# Shaping a helical minibinder against TnpV

A tyrosine projects from a strand of the bacterial protein TnpV, marking one end of the site considered here. From that strand the site runs along an extended loop to a helical patch of methionines, lysines and another tyrosine. The binder is an 83-residue miniprotein with three helices.

Target sequence: MMELAYTMQGDYLIPDLVLPEEEMHIGKYGMLRKAYLKNHRKGTYASLMMSGKLNGHLKEIDRISKERIEMITAKLLEYNPAPGKTIDPMGWAGHMNNLRHSAEESVLTELVYN

Starting binder: SDEELLKQKNAFIANIKDFKDKFSKSKDVVKSADKLVSIINQILRALELNLDDQEKKLKDAYKKEQQKFVLALKKAIAEEQAQ

Modelled complex:
């Protein structure tokens, strides 16, 4: 059910004027985006809150961030192959963590802390 | 931006005031409308000052008052249409 809904009462269409409730299932990058907006983009945060678009924005940022991290990690792996997982499992894990960290840094800068 | 916030704040408050004006004979609508506007301004101030606990309390108060406002509107509209 939509957070900003209208109710028909007689001849009037009444907006419910509800402010968004805290959503606990917006994901890691959604929560980072929320904190960033509250600390550094207070006008944008308040505007999203007042228009009822806050939770949707945070969930979308989380979804897109996770997708882009996987895409960038895969591309970085293509150009920077990992050691064989079975032969060198610690080297593989370290390499994959480094690639994911690099992809995450890019996504944070582009989408989350913008 | 401050300009976008002001635009959204004014639009939100304008919706409240429109119903206040249309049902100005209802003391409950007028009282709740005025309180909603006051709470909105307090929430925005608490955000500006990083007062997280105060912001949460004000959002809770807003939720309760919004329910009263809608109930008052529904009553006033029903009385208007019964005439």
């Amino acid at each position: 059910m939509m957070e900003l809904a209208y109710t028909m009462q007689g001849d009037y269409l009444i907006p419910d004027l509800v402010l968004p409730e805290e959503e606990m299932h917006i994901g890691k990058y959604g929560m980072l985006r929320k904190a960033y907006l509250k600390n550094h983009r207070k006008g944008t945060y308040a505007s999203l809150m007042m228009s009822g678009k806050l939770n949707g924005h945070l969930k979308e940022i989380d979804r897109i961030s996770k997708e882009r991290i996987e895409m960038i990690t895969a591309k970085l792996l293509e150009y920077n192959p990992a050691p064989g997982k079975t032969i060198d499992p610690m080297g593989w894990a370290g390499h994959m963590n480094n690639l994911r960290h690099s992809a995450e840094e890019s996504v944070l800068t582009e989408l989350v802390y913008n | 931006s401050d300009e976008e916030l002001l635009k959204q704040k004014n639009a939100f408050i304008a919706n409240i005031k429109d119903f206040k004006d249309k049902f100005s004979k209802s003391k409950d609508v007028v009282k709740s409308a005025d309180k909603l506007v006051s709470i909105i301004n307090q929430i925005l101030r608490a955000l500006e000052l990083n007062l997280d606990d105060q912001e949460k309390k004000l959002k809770d108060a807003y939720k309760k008052e919004q329910q009263k406002f809608v109930l008052a509107l529904k009553k006033a509209i029903a009385e208007e249409q019964a005439q």

All structures and outcomes described here are computed, and none has been measured. Each variant is built on the running best and compared with it.

## Helices 1 and 2 at the helical patch

The first replacement is K9R, on binder helix 1, where Lys9 only grazes target Met50. The variant ranks lower than the start. It cannot be placed on the target with confidence, so there are no contacts to interpret, though a bulky, charged guanidinium may be a poor neighbour for methionine.

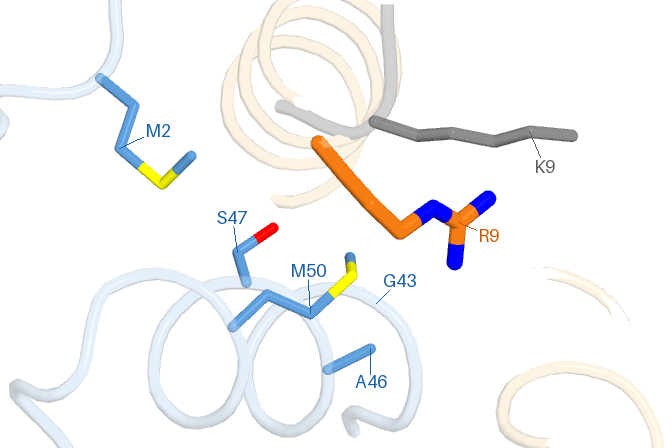
K9R, with the old side chain in gray, the new one in orange, and target Met2, Gly43, Ala46, Ser47 and Met50 in blue. The close-ups each come from a single predicted structure, whose polar contacts are dashed; the text counts only contacts that most of the models share.

On helix 2, L47E replaces a leucine that rests against target Lys38, Tyr45 and Ala46 and makes a backbone hydrogen bond to Lys42. The modelled interface deteriorates sharply, and no reliable pose emerges. The likely cost is putting a carboxylate where a hydrocarbon side chain covered a ring and a methyl group.

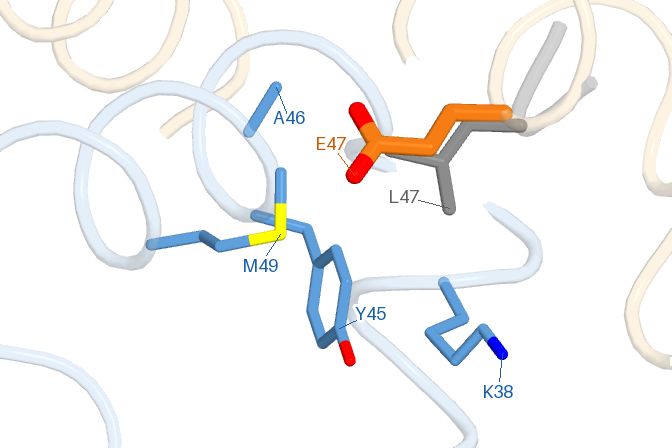
L47E, laid onto the earlier pose, beside target Lys38, Tyr45, Ala46 and Met49.

F12G removes the helix 1 ring that lies against target Leu17 and Met50. This variant is predicted to bind far worse, and its placement is uncertain. Glycine offers no side chain for packing and tends to destabilize helices, and either effect could contribute.

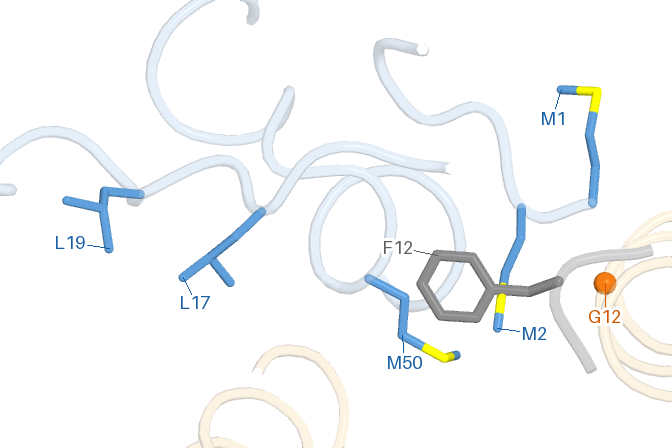
F12G near target Met1, Met2, Leu17, Leu19 and Met50.

One turn away, Q8N shortens a glutamine that brushes target Ser47, Met50 and Ser51. The ranking is essentially unchanged. Binder Asn8 forms a hydrogen bond to target Ser47, which may do little more than replace one to water. The start remains the running best.

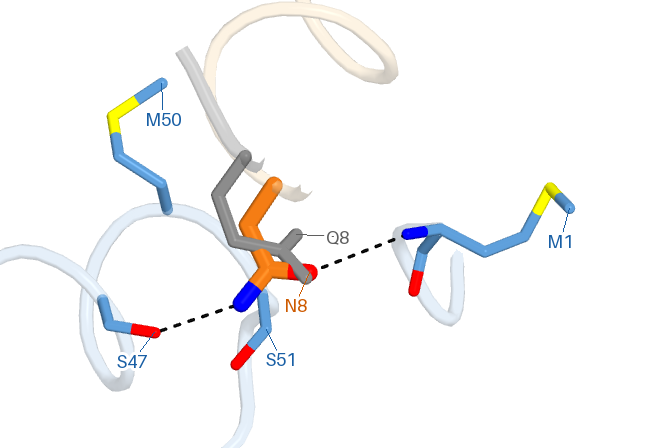
Q8N with target Met1, Ser47, Met50 and Ser51.

L47S returns to the binder leucine lying on target Lys38, Tyr45 and Ala46. It ranks far lower, with no dependable pose. Serine is uncharged, so this result and the glutamate together suggest that losing the leucine's nonpolar bulk is damaging in itself.

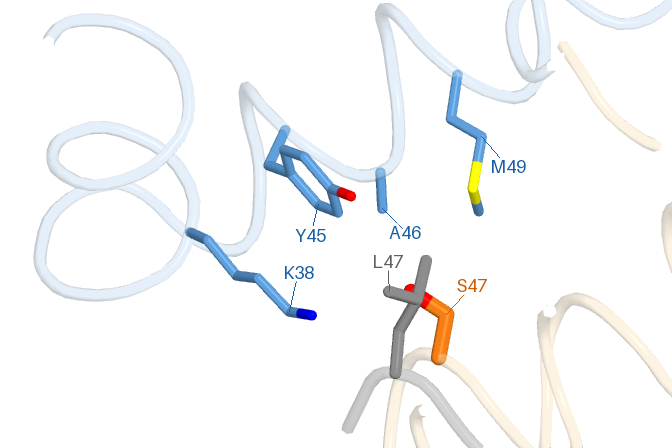
L47S facing target Lys38, Tyr45, Ala46 and Met49.

## The extended loop, the strand and their flanks

On binder helix 3, K63T replaces a lysine that forms a salt bridge with target Glu21. The modelled interface improves greatly, and this variant becomes the running best. Thr63 sits against target Pro20, and the whole pose shifts. Binder Glu55 now hydrogen-bonds to target Tyr45 and packs against it and Met49, while binder Leu5 leaves target Ala46 and binder Phe12 leaves target Leu17 and Met50. An uncharged side chain beside the proline probably allows a better overall seating than the salt bridge did.

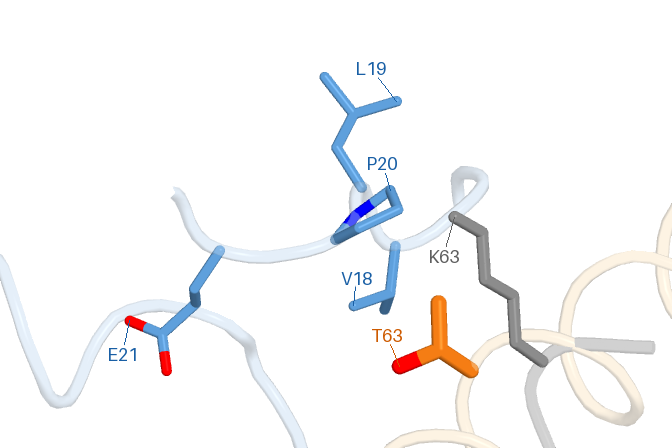
K63T along target Val18, Leu19, Pro20 and Glu21.

The next variant combines F19W and E80A around the strand tyrosine, target Tyr12. Binder Phe19 touches that ring and target Ile14, while binder Glu80 leans on the tyrosine and hydrogen-bonds to it. Together the replacements rank far worse. Trp19 spreads across target Tyr12, Leu13, Ile14 and Pro15, but Ala80 makes no lasting contact and binder Leu73 loses target Ile14. Gains at target Met50 and Gln9 do not compensate. Crowding by the indole or loss of the hydrogen bond could be responsible, and this variant cannot separate them.

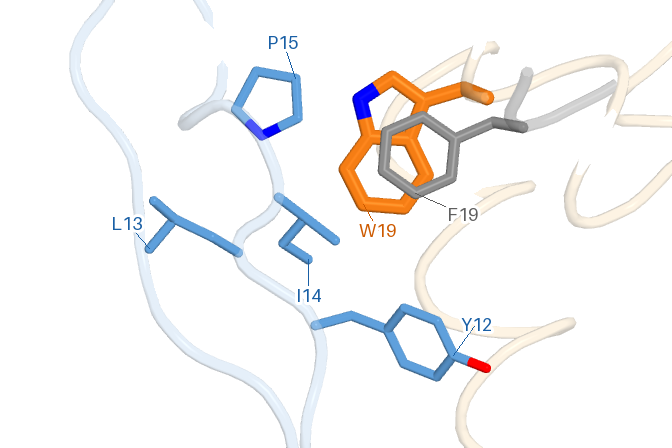
F19W over target Tyr12, Leu13, Ile14 and Pro15.

T63V swaps a hydroxyl for a methyl on the threonine touching target Pro20. Predicted binding stays about level, so threonine is retained. Val63 contacts target Val18 as well as Pro20, and the tie suggests that the hydroxyl is dispensable.

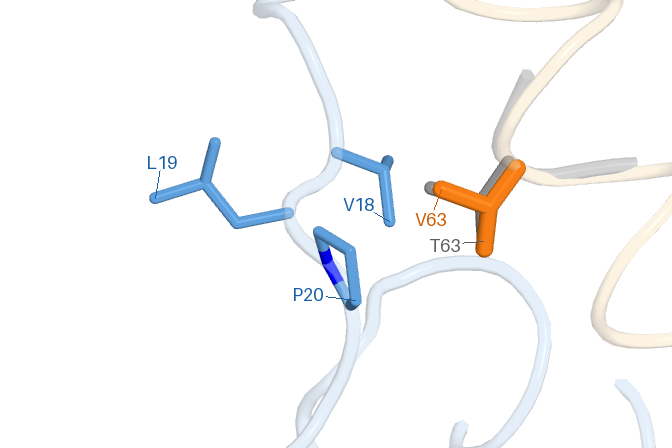
T63V beside target Val18, Leu19 and Pro20.

L47F and Q81I alter opposite ends of the interface. Binder Leu47 now lies on target Tyr45 and Ala46, keeping its backbone bond to Lys42, whereas binder Gln81 hardly reaches target Gly10 and Asp11. The pair ranks far lower and yields no trustworthy pose. An oversized ring at the closely packed position 47 is a plausible cause, although neither replacement is tested alone.

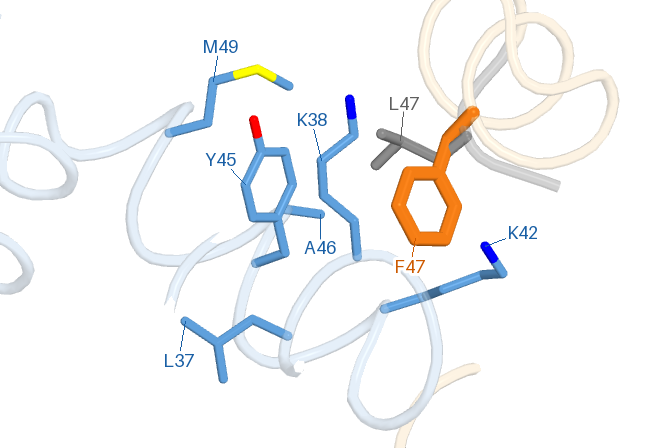
L47F, laid onto the earlier pose, among target Leu37, Lys38, Lys42, Tyr45, Ala46 and Met49.

Q66I changes a helix 3 glutamine that hydrogen-bonds to the backbone of target Asp16 and Val18 and lies against Leu17 and Val18. Binding is predicted to be much worse. Ile66 merely skims target Leu17, binder Lys59 loses its salt bridge to target Glu21, and binder Glu55 comes away from target Met49. An extended loop exposes backbone groups that an amide can satisfy and isoleucine cannot, which likely explains the loss.

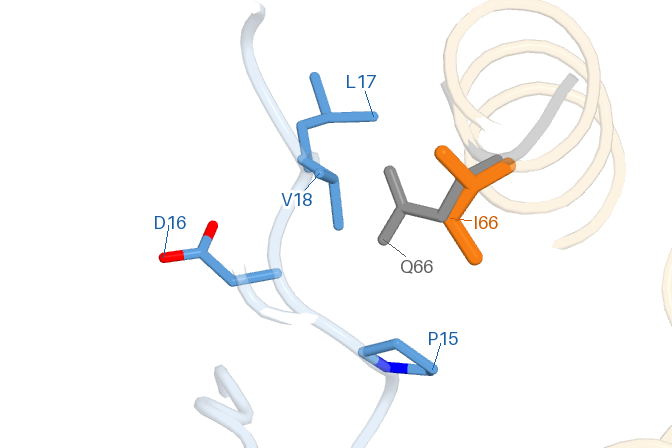
Q66I against target Pro15, Asp16, Leu17 and Val18.

In the loop after binder helix 1, F23W enlarges a ring that contacts target Tyr12. The modelled interface deteriorates badly. Trp23 still touches the tyrosine, but binder Phe19 moves off it and onto target Pro15. Farther away, packing is lost between binder Glu55 and target Tyr45, and between binder Lys59 and target Glu21. The larger ring seems to displace its neighbour and disturb the wider fit.

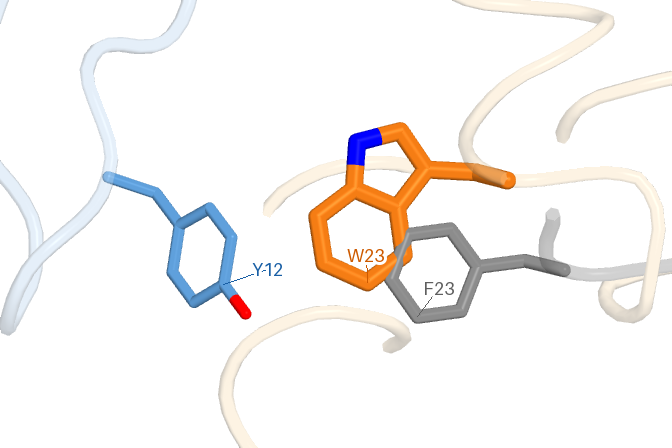
F23W next to target Tyr12.

T63Y puts an aromatic ring in place of the threonine on target Pro20. It ranks about the same, and Thr63 stays. Tyr63 covers target Val18 and Pro20 and hydrogen-bonds to the backbone of Met49, while binder Glu55 and Lys59 lose target Met49 and Glu21, respectively. These changes may cancel. Since so large a residue is tolerated, size alone probably does not explain why lysine fared worse here.

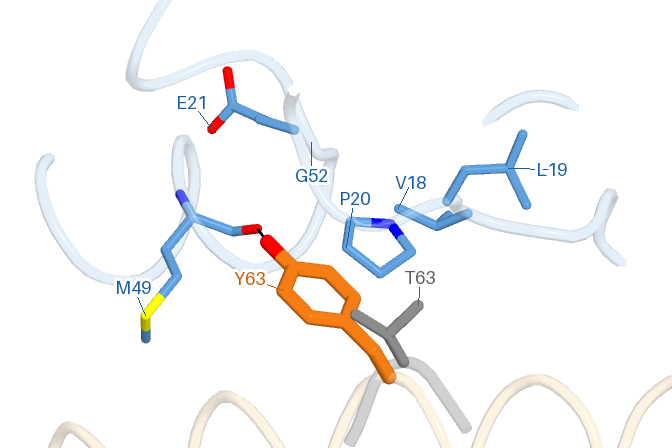
T63Y with target Val18, Leu19, Pro20, Glu21, Met49 and Gly52.

## The methionines and the ends of the interface

Q8R and L73H come together, replacing a glutamine in glancing contact with target Met1 and a helix 3 leucine that rests on target Ile14. The variant ranks far worse, and its position on the target is unresolved. A polar imidazole may suit the isoleucine poorly, but the arginine could also contribute, since tolerance of asparagine at position 8 says little about a long cation.

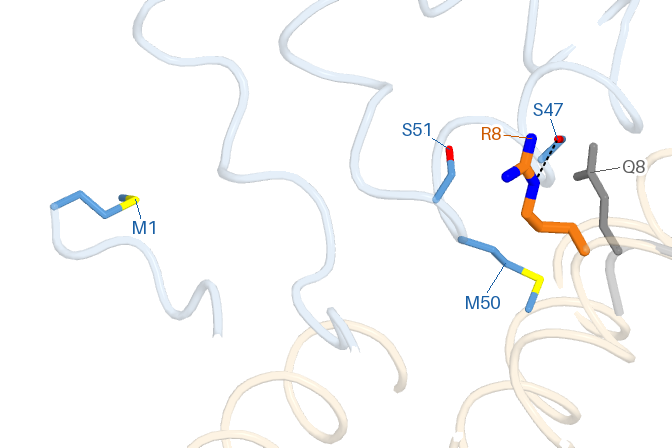
Q8R near target Met1, Ser47, Met50 and Ser51.

K9I replaces a lysine that has no persistent target contact in the running best. This variant ranks higher and is carried forward. Ile9 nestles against target Met2, Ala46 and Met50. Near the start of the same helix, binder Asp2 gains contact with target Arg41 and Gly43 and a hydrogen bond to the backbone of Thr44. A hydrophobic side chain probably helps settle helix 1 onto this nonpolar patch, which also fits the poorer result with arginine.

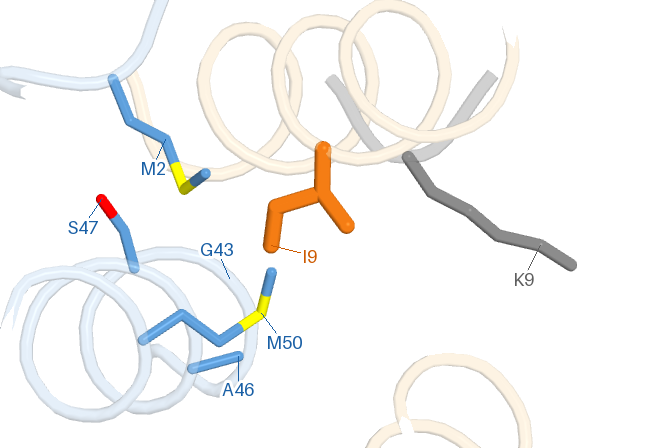
K9I among target Met2, Gly43, Ala46, Ser47 and Met50.

Near the binder's C terminus, Q81H changes the glutamine that lightly touches target Gly10 and Asp11. The ranking hardly moves, and the replacement is not kept. His81 finds no steady partner, as might be expected at the rim of an interface.

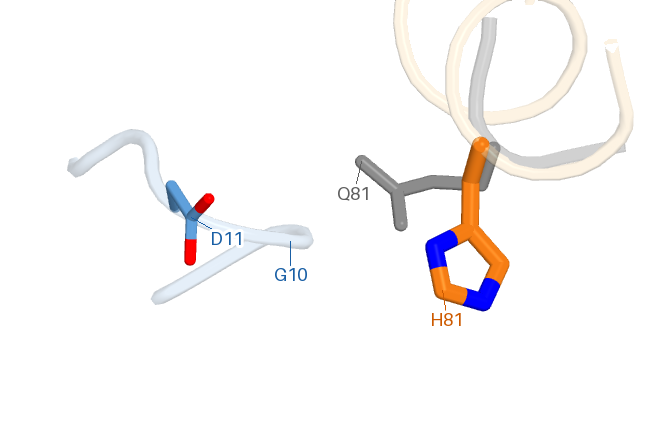
Q81H by target Gly10 and Asp11.

L47Y introduces a phenol where leucine meets target Tyr45 and Ala46 and makes its backbone bond to Lys42. The variant is predicted to bind worse. Tyr47 preserves those contacts, but binder Gln8 loses its packing against target Met1, as does binder Glu55 against target Met49. The local contacts do not explain the drop, though accommodating the ring may loosen the fit elsewhere.

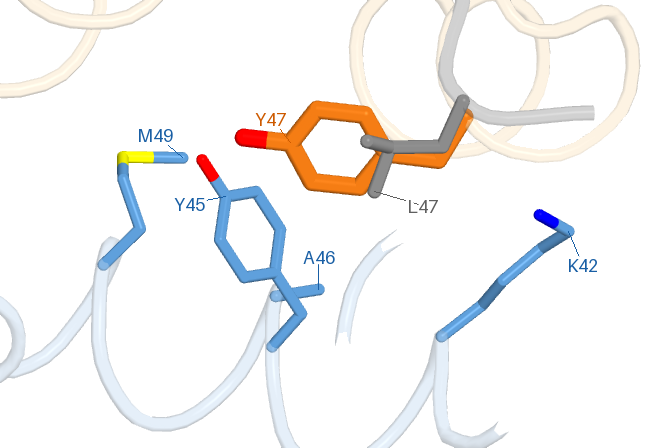
L47Y with target Lys42, Tyr45, Ala46 and Met49.

F12Y and K74R change helices 1 and 3 together. In the running best, binder Phe12 lies against target Leu4 and Met50, and binder Lys74 against target Ile14. The modelled interface improves, and both replacements are kept. The binder's new Tyr12 contacts target Met2 and Leu4, while Arg74 packs against target Gln9 and makes a backbone hydrogen bond to it. Binder Ile43 also picks up target Met50. A better fit to the target's N-terminal segment is a reasonable explanation, but neither replacement can be credited alone.

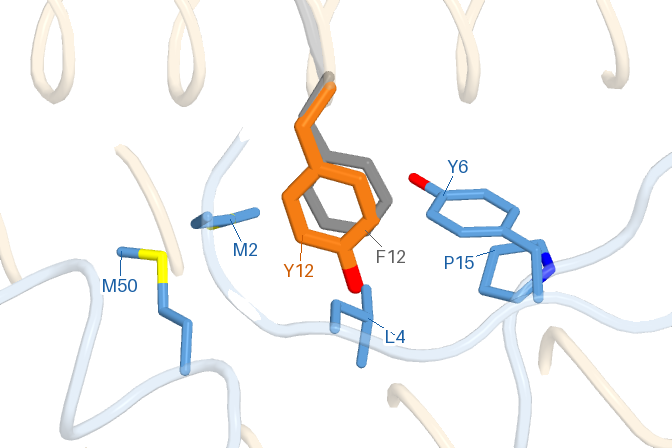
F12Y among target Met2, Leu4, Tyr6, Pro15 and Met50.

## The interface as a whole

The best design carries K9I, F12Y, K63T and K74R. It ranks far higher than the start, and its interface is predicted with confidence.

Final binder: SDEELLKQINAYIANIKDFKDKFSKSKDVVKSADKLVSIINQILRALELNLDDQEKKLKDAYTKEQQKFVLALRKAIAEEQAQ

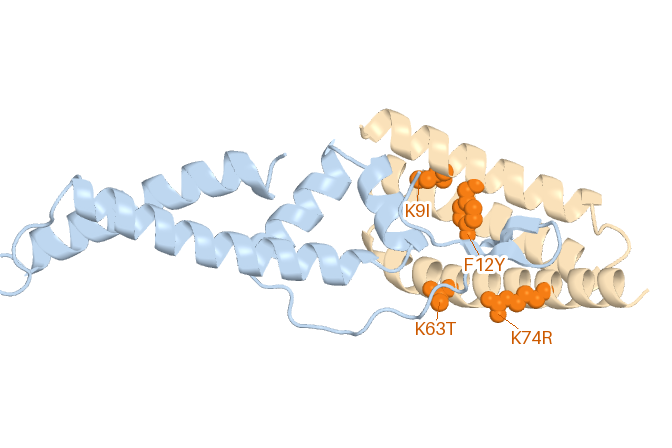
The final complex, with the target in pale blue, the binder in pale orange and the side chains that differ from the start as orange spheres.

At the target's helical patch, the predictions favor medium-sized aliphatic side chains: binder Leu47 on target Tyr45 and Ala46, and binder Ile9, Ile40 and Ile43 around target Met50. Glutamate, serine and tyrosine all do worse at position 47, as do lysine and arginine at position 9. Beside this patch, binder Asp52 and Glu55 pair with target Lys38 in the model, although neither is varied.

Along the extended loop, the favored arrangement has binder Gln66 hydrogen-bonding to the target backbone and an uncharged residue at position 63 against target Pro20. Threonine, valine and tyrosine serve about equally there, whereas lysine ranks far lower despite its salt bridge. Trading the Gln66 amide for isoleucine is costly.

At the strand, the predictions favor keeping binder Phe19, Phe23 and Glu80 around target Tyr12, and binder Leu73 on target Ile14. Tryptophan is best avoided at position 23, while the evidence for positions 19, 73 and 80 comes only from paired replacements. Toward the target's N terminus, they favor an aromatic ring over glycine at binder position 12, with tyrosine ranking best in company with Arg74. Binder positions 8 and 81 accept modest polar changes with little predicted effect.